# Nanobody substitutions against an LpdD-like domain

The target is an LpdD-like chaperone-like domain-containing protein from Bacillota.

Target sequence: METQFSRQEGEMPYRVSISAVPIGNDLVVMVCGGEKPHVGAVAVSIHRPSLKNPELTSATTSVFTLVGHKEDELAKVMAQKIASTLRKNVILTAGIHIDDISDEGIKIIETNCRILLESLISHYLNE

Starting nanobody, numbered sequentially along the chain: QVQLVESGGGLVQPGRSLRLSCAASGYSIWLYQMAWYRQAPGKQRELVASINTDDDTYYADSVKGRFTISRDNGKNTVYLQMNSLKPEDTAVYYCNVPSKNYWGQGTQVTVSS

A model of the two together, with the target as the first chain:
Amino acid sequence: METQFSRQEGEMPYRVSISAVPIGNDLVVMVCGGEKPHVGAVAVSIHRPSLKNPELTSATTSVFTLVGHKEDELAKVMAQKIASTLRKNVILTAGIHIDDISDEGIKIIETNCRILLESLISHYLNE
Amino acid sequence: QVQLVESGGGLVQPGRSLRLSCAASGYSIWLYQMAWYRQAPGKQRELVASINTDDDTYYADSVKGRFTISRDNGKNTVYLQMNSLKPEDTAVYYCNVPSKNYWGQGTQVTVSS
């Protein structure tokens, strides 16, 4: 039985939190942060053998956007990488909001998300 | 403000190698497909190579086996390793984010005796 994962990265207002709950071999993942956390996008990623090299794992990902934010790209890429790397089906929510965020602020958020993604993957690879 | 800055072009003899770099600022490349295009004088701009967020790569037939696209997400930089260069590879090479239609200024590669 795999354990839950929970981590934070960054400082306010750019702090991001990630939580993952195993359900059998599947993962439910929640990414939230900023000043007004919410759910802006939901991604579902289903692992499968890679079409280029069937010995490797890939995934097929669908995204549903709930809010006019750009979390759809973030949700899509994070869910895809988790599912393909860990050979797990993933449901991932993402919701990060900062009023009047600058381009540099967006990059900070994205960097924090990348670090958390790498930590989550490392955690489950070592279990 | 998004910028893509290509570097590494130059004048080289046929059969030699060059490595192009594309440094991105203002956005994070790990979230996007990245591509290299080239344009020779009087010709249309053509796709040379691309790399998606899963690091799956694509190469145009004219460069397959000679060119390698890669990325370093930590340095926010995309590379094009160009081996066994031919005069036909002479062009301005552009870095591009296809989904956002972001383009760099280009770097000249000239392959000549």

Every structure and binding outcome here is computed rather than measured.

## 1. G26F and S28D

Relative to the starting nanobody, is the mutant with G26F and S28D a tighter or a looser binder?

Much looser, the prediction says. In the binder's CDR1, Gly26 only grazes target Asp103 and Lys107, while Ser28 hydrogen-bonds to target Glu110 through both backbone and side chain. The mutant cannot be placed reliably, so its contacts are unknown, and neither substitution can be singled out.

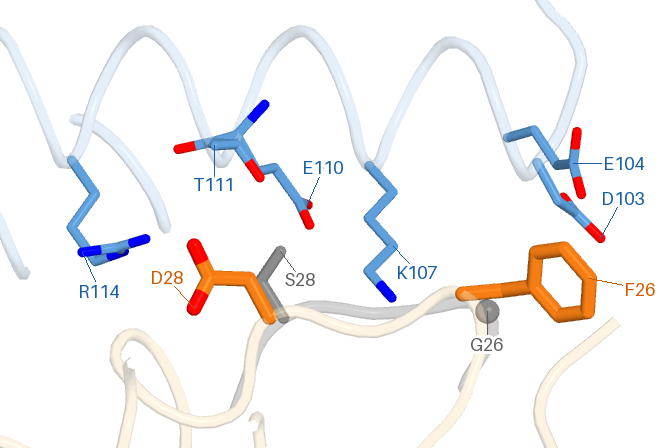
G26F and S28D overlaid on the parent's pose near target Lys107 and Glu110, with old side chains gray, new ones orange and target residues blue. Each close-up shows one of several predicted models, with close polar atoms joined by dashes; the discussion ignores those that don't recur across predictions.

## 2. T53G and D56F

Do T53G and D56F push the binder's affinity up or down?

Far down, as modelled. In CDR2, Thr53 rests against target Val77 and makes a backbone hydrogen bond to Lys81, while Asp56 just brushes target Lys52. No trustworthy complex emerges. Glycine may sacrifice the Val77 contact and loosen the loop, but the phenylalanine could also be responsible.

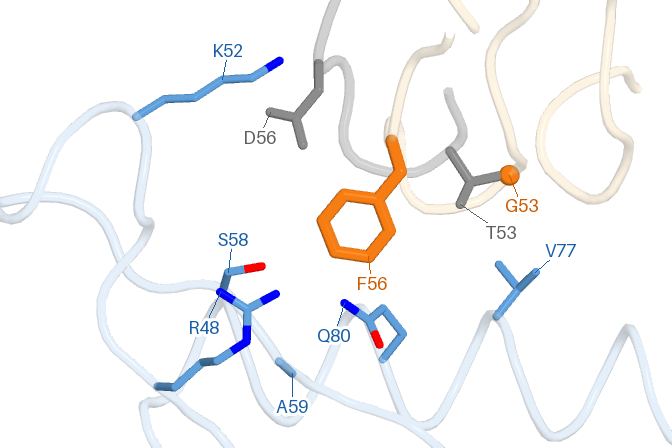
T53G and D56F with target Lys52, Val77 and Gln80.

## 3. W30H and T57Y

Weaker or stronger: the binder with W30H and T57Y?

Predicted to be much weaker. Trp30 of CDR1 lies against target Leu74, Val77, Met78, Cys113 and Arg114, and hydrogen-bonds to the backbone of Glu110. Thr57 of CDR2 makes a backbone hydrogen bond to target Lys52. The mutant's position is uncertain. Small, polar histidine plausibly underfills this largely hydrophobic patch, though it is not tested alone.

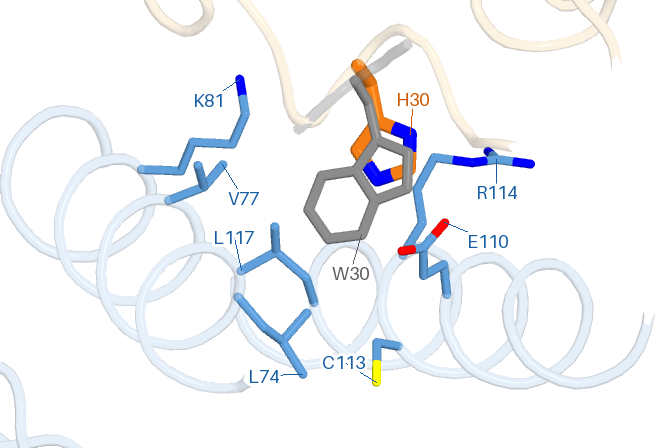
W30H overlaid on the parent's pose among target Leu74, Val77, Cys113 and Arg114.

## 4. Y27D and S28P

What is your call on Y27D with S28P: keep or cut?

Cut; predicted binding worsens sharply. Binder Tyr27 only skims target Glu110, whereas Ser28 hydrogen-bonds to it. The mutant finds no dependable fit. Aspartate at 27 may be repelled by Glu110, and proline lacks both serine's hydroxyl and its backbone NH, so either could be costly.

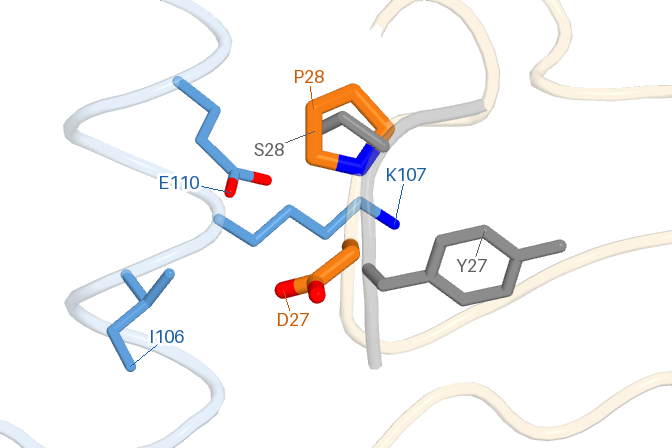
Y27D and S28P overlaid on the parent's pose beside target Ile106, Lys107 and Glu110.

## 5. S28E

Does S28E make the binder–target association less stable?

Yes, it is expected to be far less stable. Glutamate replaces the CDR1 hydroxyl that hydrogen-bonds to target Glu110, in a region that also holds positive charges. With no reliable model of the complex, the contacts do not explain the loss.

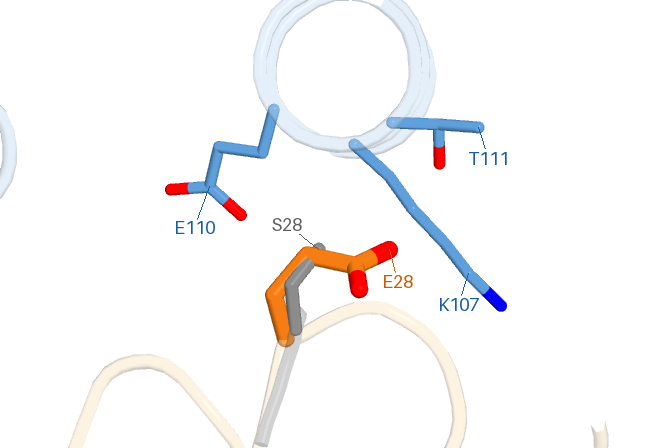
S28E overlaid on the parent's pose near target Lys107, Glu110 and Thr111.

## 6. S28D

Compared with the parent, does the S28D mutant bind more tightly or more loosely?

More loosely, by prediction. The serine that bonds to target Glu110 is again replaced, and the binding geometry remains unresolved. The drop is smaller than with G26F and S28D together, suggesting that phenylalanine adds its own cost in that pair.

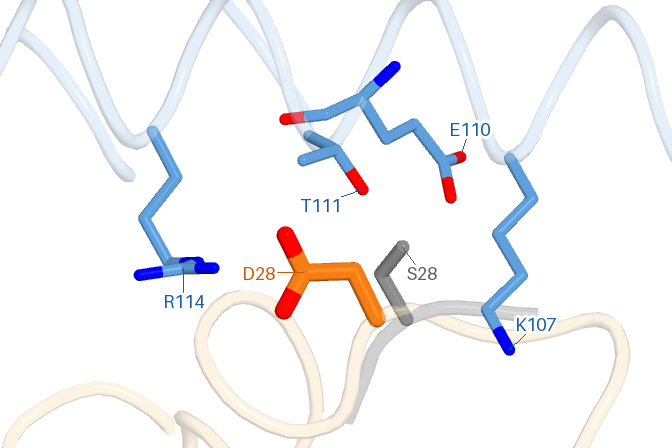
S28D overlaid on the parent's pose near target Lys107, Glu110 and Arg114.

## 7. S28E and Q33T

In your opinion, do S28E and Q33T move affinity up or down?

Up, in the prediction, and this mutant becomes the parent. Glu28 keeps serine's backbone hydrogen bond to target Glu110, adds salt bridges to Lys107 and Arg114, and hydrogen-bonds to Thr111. Binder Trp30, Tyr32 and Asp54 gain contacts with target Leu117, Glu110 and Ser58, respectively.

Since S28E alone fares badly, Q33T makes the difference in this pairing. Yet neither Gln33 nor Thr33 consistently touches the target, so the effect is presumably indirect, perhaps through the shape of CDR1.

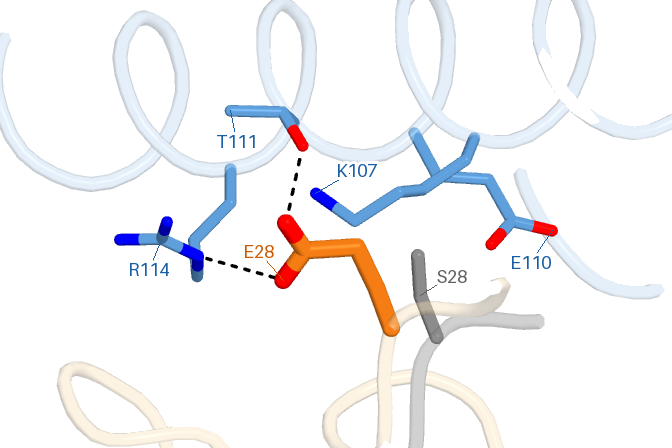
S28E with target Lys107, Glu110, Thr111 and Arg114.

## 8. D54E and S99P

Is the binder weaker or stronger with D54E and S99P?

Much weaker, as computed. Asp54 of CDR2 hydrogen-bonds to target Ser58 and Gln80, while Ser99 of CDR3 makes no lasting contact. The mutant has no convincing placement. The longer acid may misalign those bonds, or proline may distort CDR3.

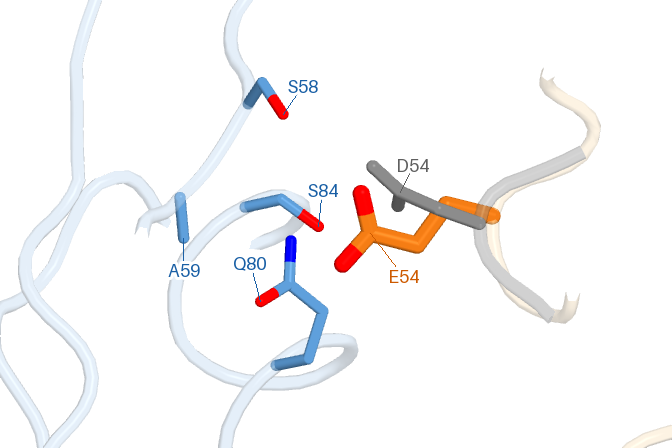
D54E overlaid on the parent's pose near target Ser58 and Gln80.

## 9. G26W and T53D

Would you keep or cut the pair G26W and T53D?

Cut; modelled binding worsens. Gly26 scarcely meets target Lys107, whereas Trp26 leans on Glu104. Asp53 retains threonine's contact with target Val77 and forms a salt bridge to Lys76, but sits near the like-charged Glu73. The backbone hydrogen bonds from binder positions 53 and 57 to target Lys81 and Lys52 disappear. Those losses and the repulsion may outweigh the gains.

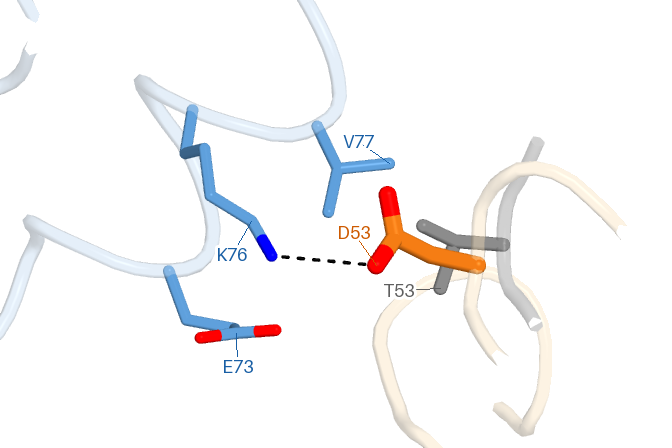
T53D with target Glu73, Lys76 and Val77.

## 10. Y27R

Does Y27R destabilize the complex?

No, the association is predicted to become more stable, and Y27R is carried forward. Tyr27 makes only glancing contact with target Lys107 and Glu110. Arg27 lies along Ile106 and Glu110 and forms a salt bridge with the latter, while binder Gln1 gains a backbone hydrogen bond to target Asp103. Arginine's length and positive charge appear well suited to this stretch of helix.

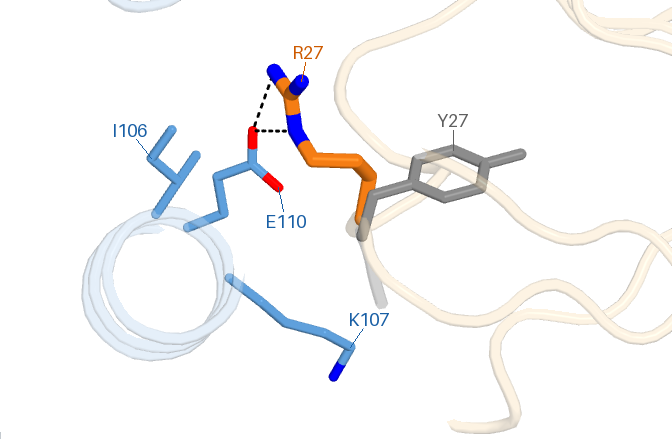
Y27R with target Ile106, Lys107 and Glu110.

## 11. D54I and K100N

Next to the parent, is the mutant with D54I and K100N a tighter or a looser binder?

Tighter, as modelled, so both substitutions join the parent. Asp54 hydrogen-bonds to target Gln80, whereas Ile54 nestles against Ser58, Gln80 and Lys81. In CDR3, Asn100 gives up lysine's faint contact with target Glu73, and binder Tyr32 loses its hydrogen bond to target Glu110. Isoleucine's broader contact is a plausible source of the gain, but the two substitutions are not separated here.

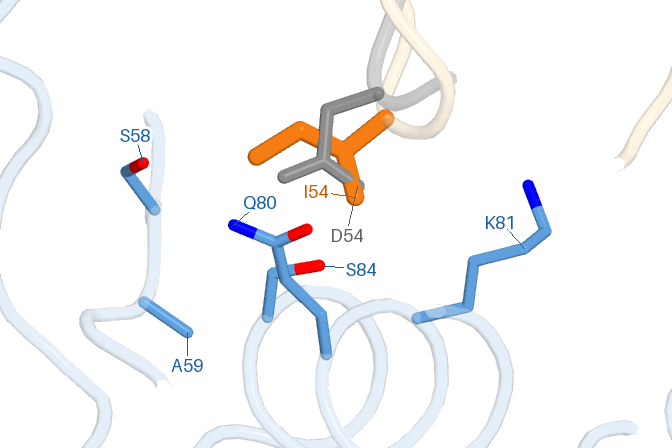
D54I with target Ser58, Gln80 and Lys81.

## 12. L31R and D56N

Which way do L31R and D56N push affinity, up or down?

Steeply down, the prediction indicates. Leu31 of CDR1 sits against target Leu74, Val77 and Glu110, while Asp56 hardly reaches target Ser58. The mutant cannot be positioned with confidence. Forcing a charge against two hydrophobic side chains seems the likelier problem, although D56N may contribute.

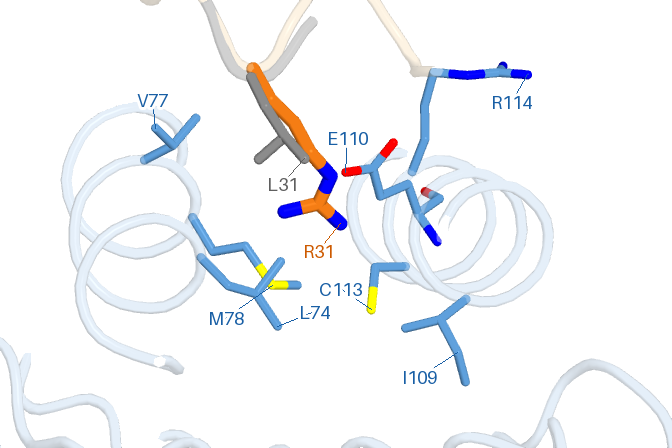
L31R overlaid on the parent's pose near target Leu74, Val77 and Glu110.

## 13. E28Q and I54D

Weaker or stronger: the binder carrying E28Q and I54D?

Expected to be far weaker. Gln28 hydrogen-bonds to target Glu110, Thr111 and Arg114, but loses both of glutamate's salt bridges. Asp54 regains the hydrogen bond to target Gln80 and gives up isoleucine's contacts with Ser58 and Lys81. Binder Arg27 switches its salt bridge from target Glu110 to Asp103, and Tyr32 bonds to Glu110 again. The added hydrogen bonds apparently cannot replace the lost charge pairing and packing.

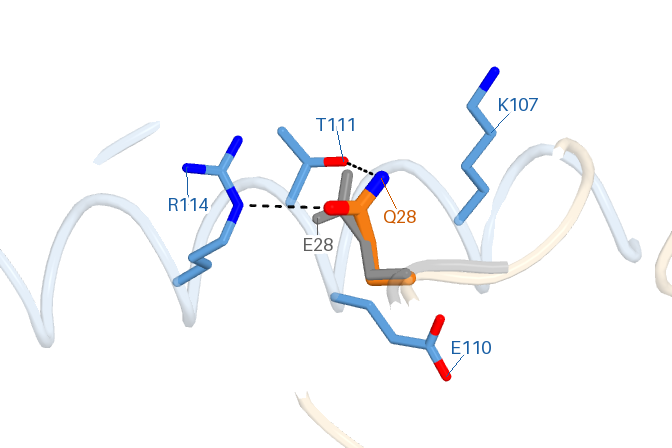
E28Q with target Lys107, Glu110, Thr111 and Arg114.

## 14. R27Y and I54L

Give your verdict on R27Y with I54L: keep or cut?

Cut; computed binding worsens greatly. Tyr27 loses arginine's hold on target Ile106 and Glu110 and merely brushes Lys107. Leu54 still meets target Gln80 and Lys81, but not Ser58. Undoing the favorable Y27R probably explains part of the drop, and leucine's share is unknown.

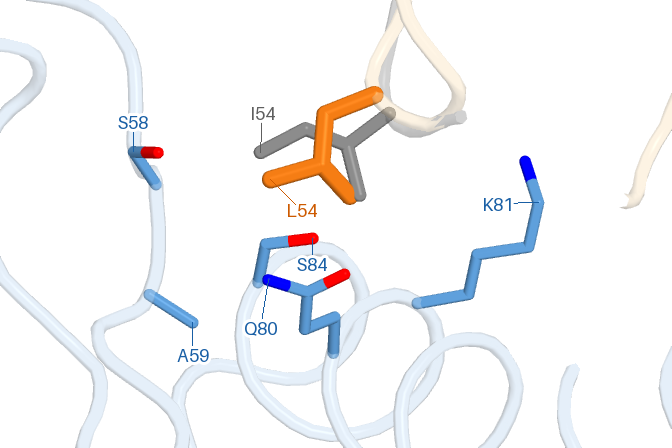
I54L with target Ser58, Gln80 and Lys81.

## 15. L31I and I54R

Do L31I and I54R make the association less stable?

Yes, far less stable in the prediction. Ile31 keeps leucine's contacts with target Val77 and Glu110 but misses Leu74. Arg54 touches only target Gln80, losing Ser58 and Lys81. Both positions cover less of the target, suggesting that side-chain shape matters, though the blame cannot be divided.

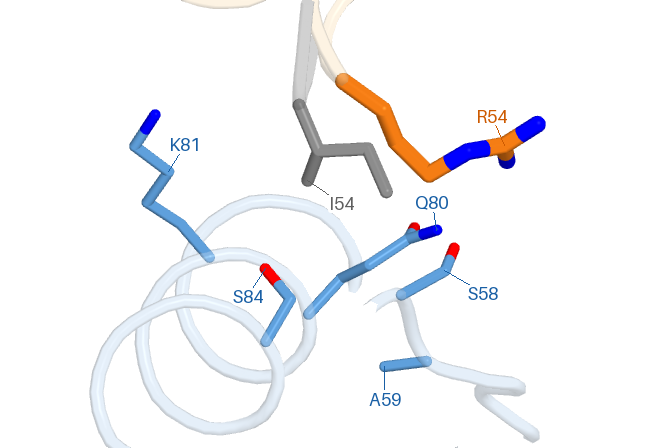
I54R with target Ser58, Gln80 and Lys81.

## 16. W30Y and T53Q

Relative to the parent, is the mutant with W30Y and T53Q tighter or looser?

Much looser, by prediction. Tyr30 keeps tryptophan's contacts with target Val77, Arg114 and Leu117 and hydrogen-bonds to the backbones of Glu110 and Arg114, but loses Leu74, Met78 and Cys113. Gln53 touches target Val77 as threonine does. Binder Glu28 gains packing against target Lys107 and Arg114, while Leu31 slips off Leu74. Reduced hydrophobic coverage is the likeliest cause, though T53Q may contribute.

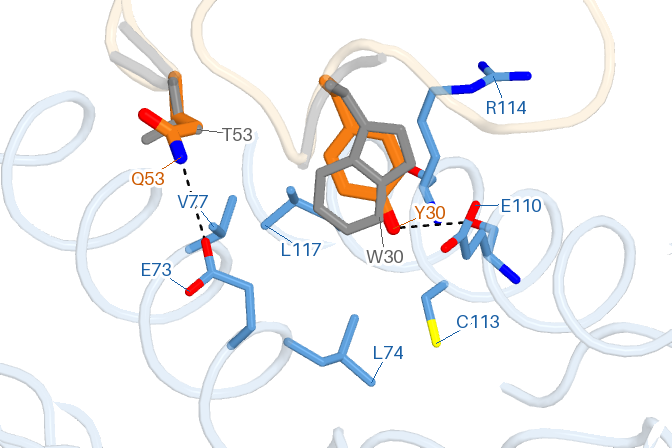
W30Y and T53Q with target Leu74, Val77, Cys113 and Arg114.

## What this target wants

The best design is mutant 11, carrying Y27R, S28E, Q33T, D54I and K100N. It is predicted to bind far better than the starting nanobody, with a moderately confident interface.

Final sequence: QVQLVESGGGLVQPGRSLRLSCAASGREIWLYTMAWYRQAPGKQRELVASINTIDDTYYADSVKGRFTISRDNGKNTVYLQMNSLKPEDTAVYYCNVPSNNYWGQGTQVTVSS

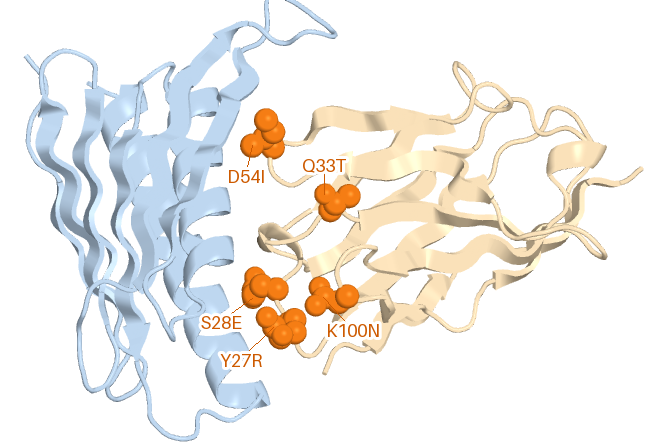
The final complex, with the target pale blue, the binder pale orange and side chains that differ from the start as orange spheres.

The predictions favor a hydrophobic center in CDR1: large, aromatic Trp30 covering target Leu74, Val77, Met78, Cys113 and Leu117, with Leu31 alongside. Beside it they favor complementary charges, with Arg27 pairing with target Glu110 and Glu28 with Lys107 and Arg114. Glu28 helps only in designs that also carry Thr33.

In CDR2, they favor Thr53 against target Val77, branched, nonpolar Ile54 against Ser58, Gln80 and Lys81, and Thr57 hydrogen-bonded to Lys52. Asn100 comes along without any demonstrated benefit of its own.

They disfavor aspartate at binder position 28. On the weaker evidence of paired substitutions, they also argue against bulky aromatics at 26, an acid at 27, proline or glutamine at 28, smaller rings at 30, arginine or isoleucine at 31, and charged side chains at 53 or 54.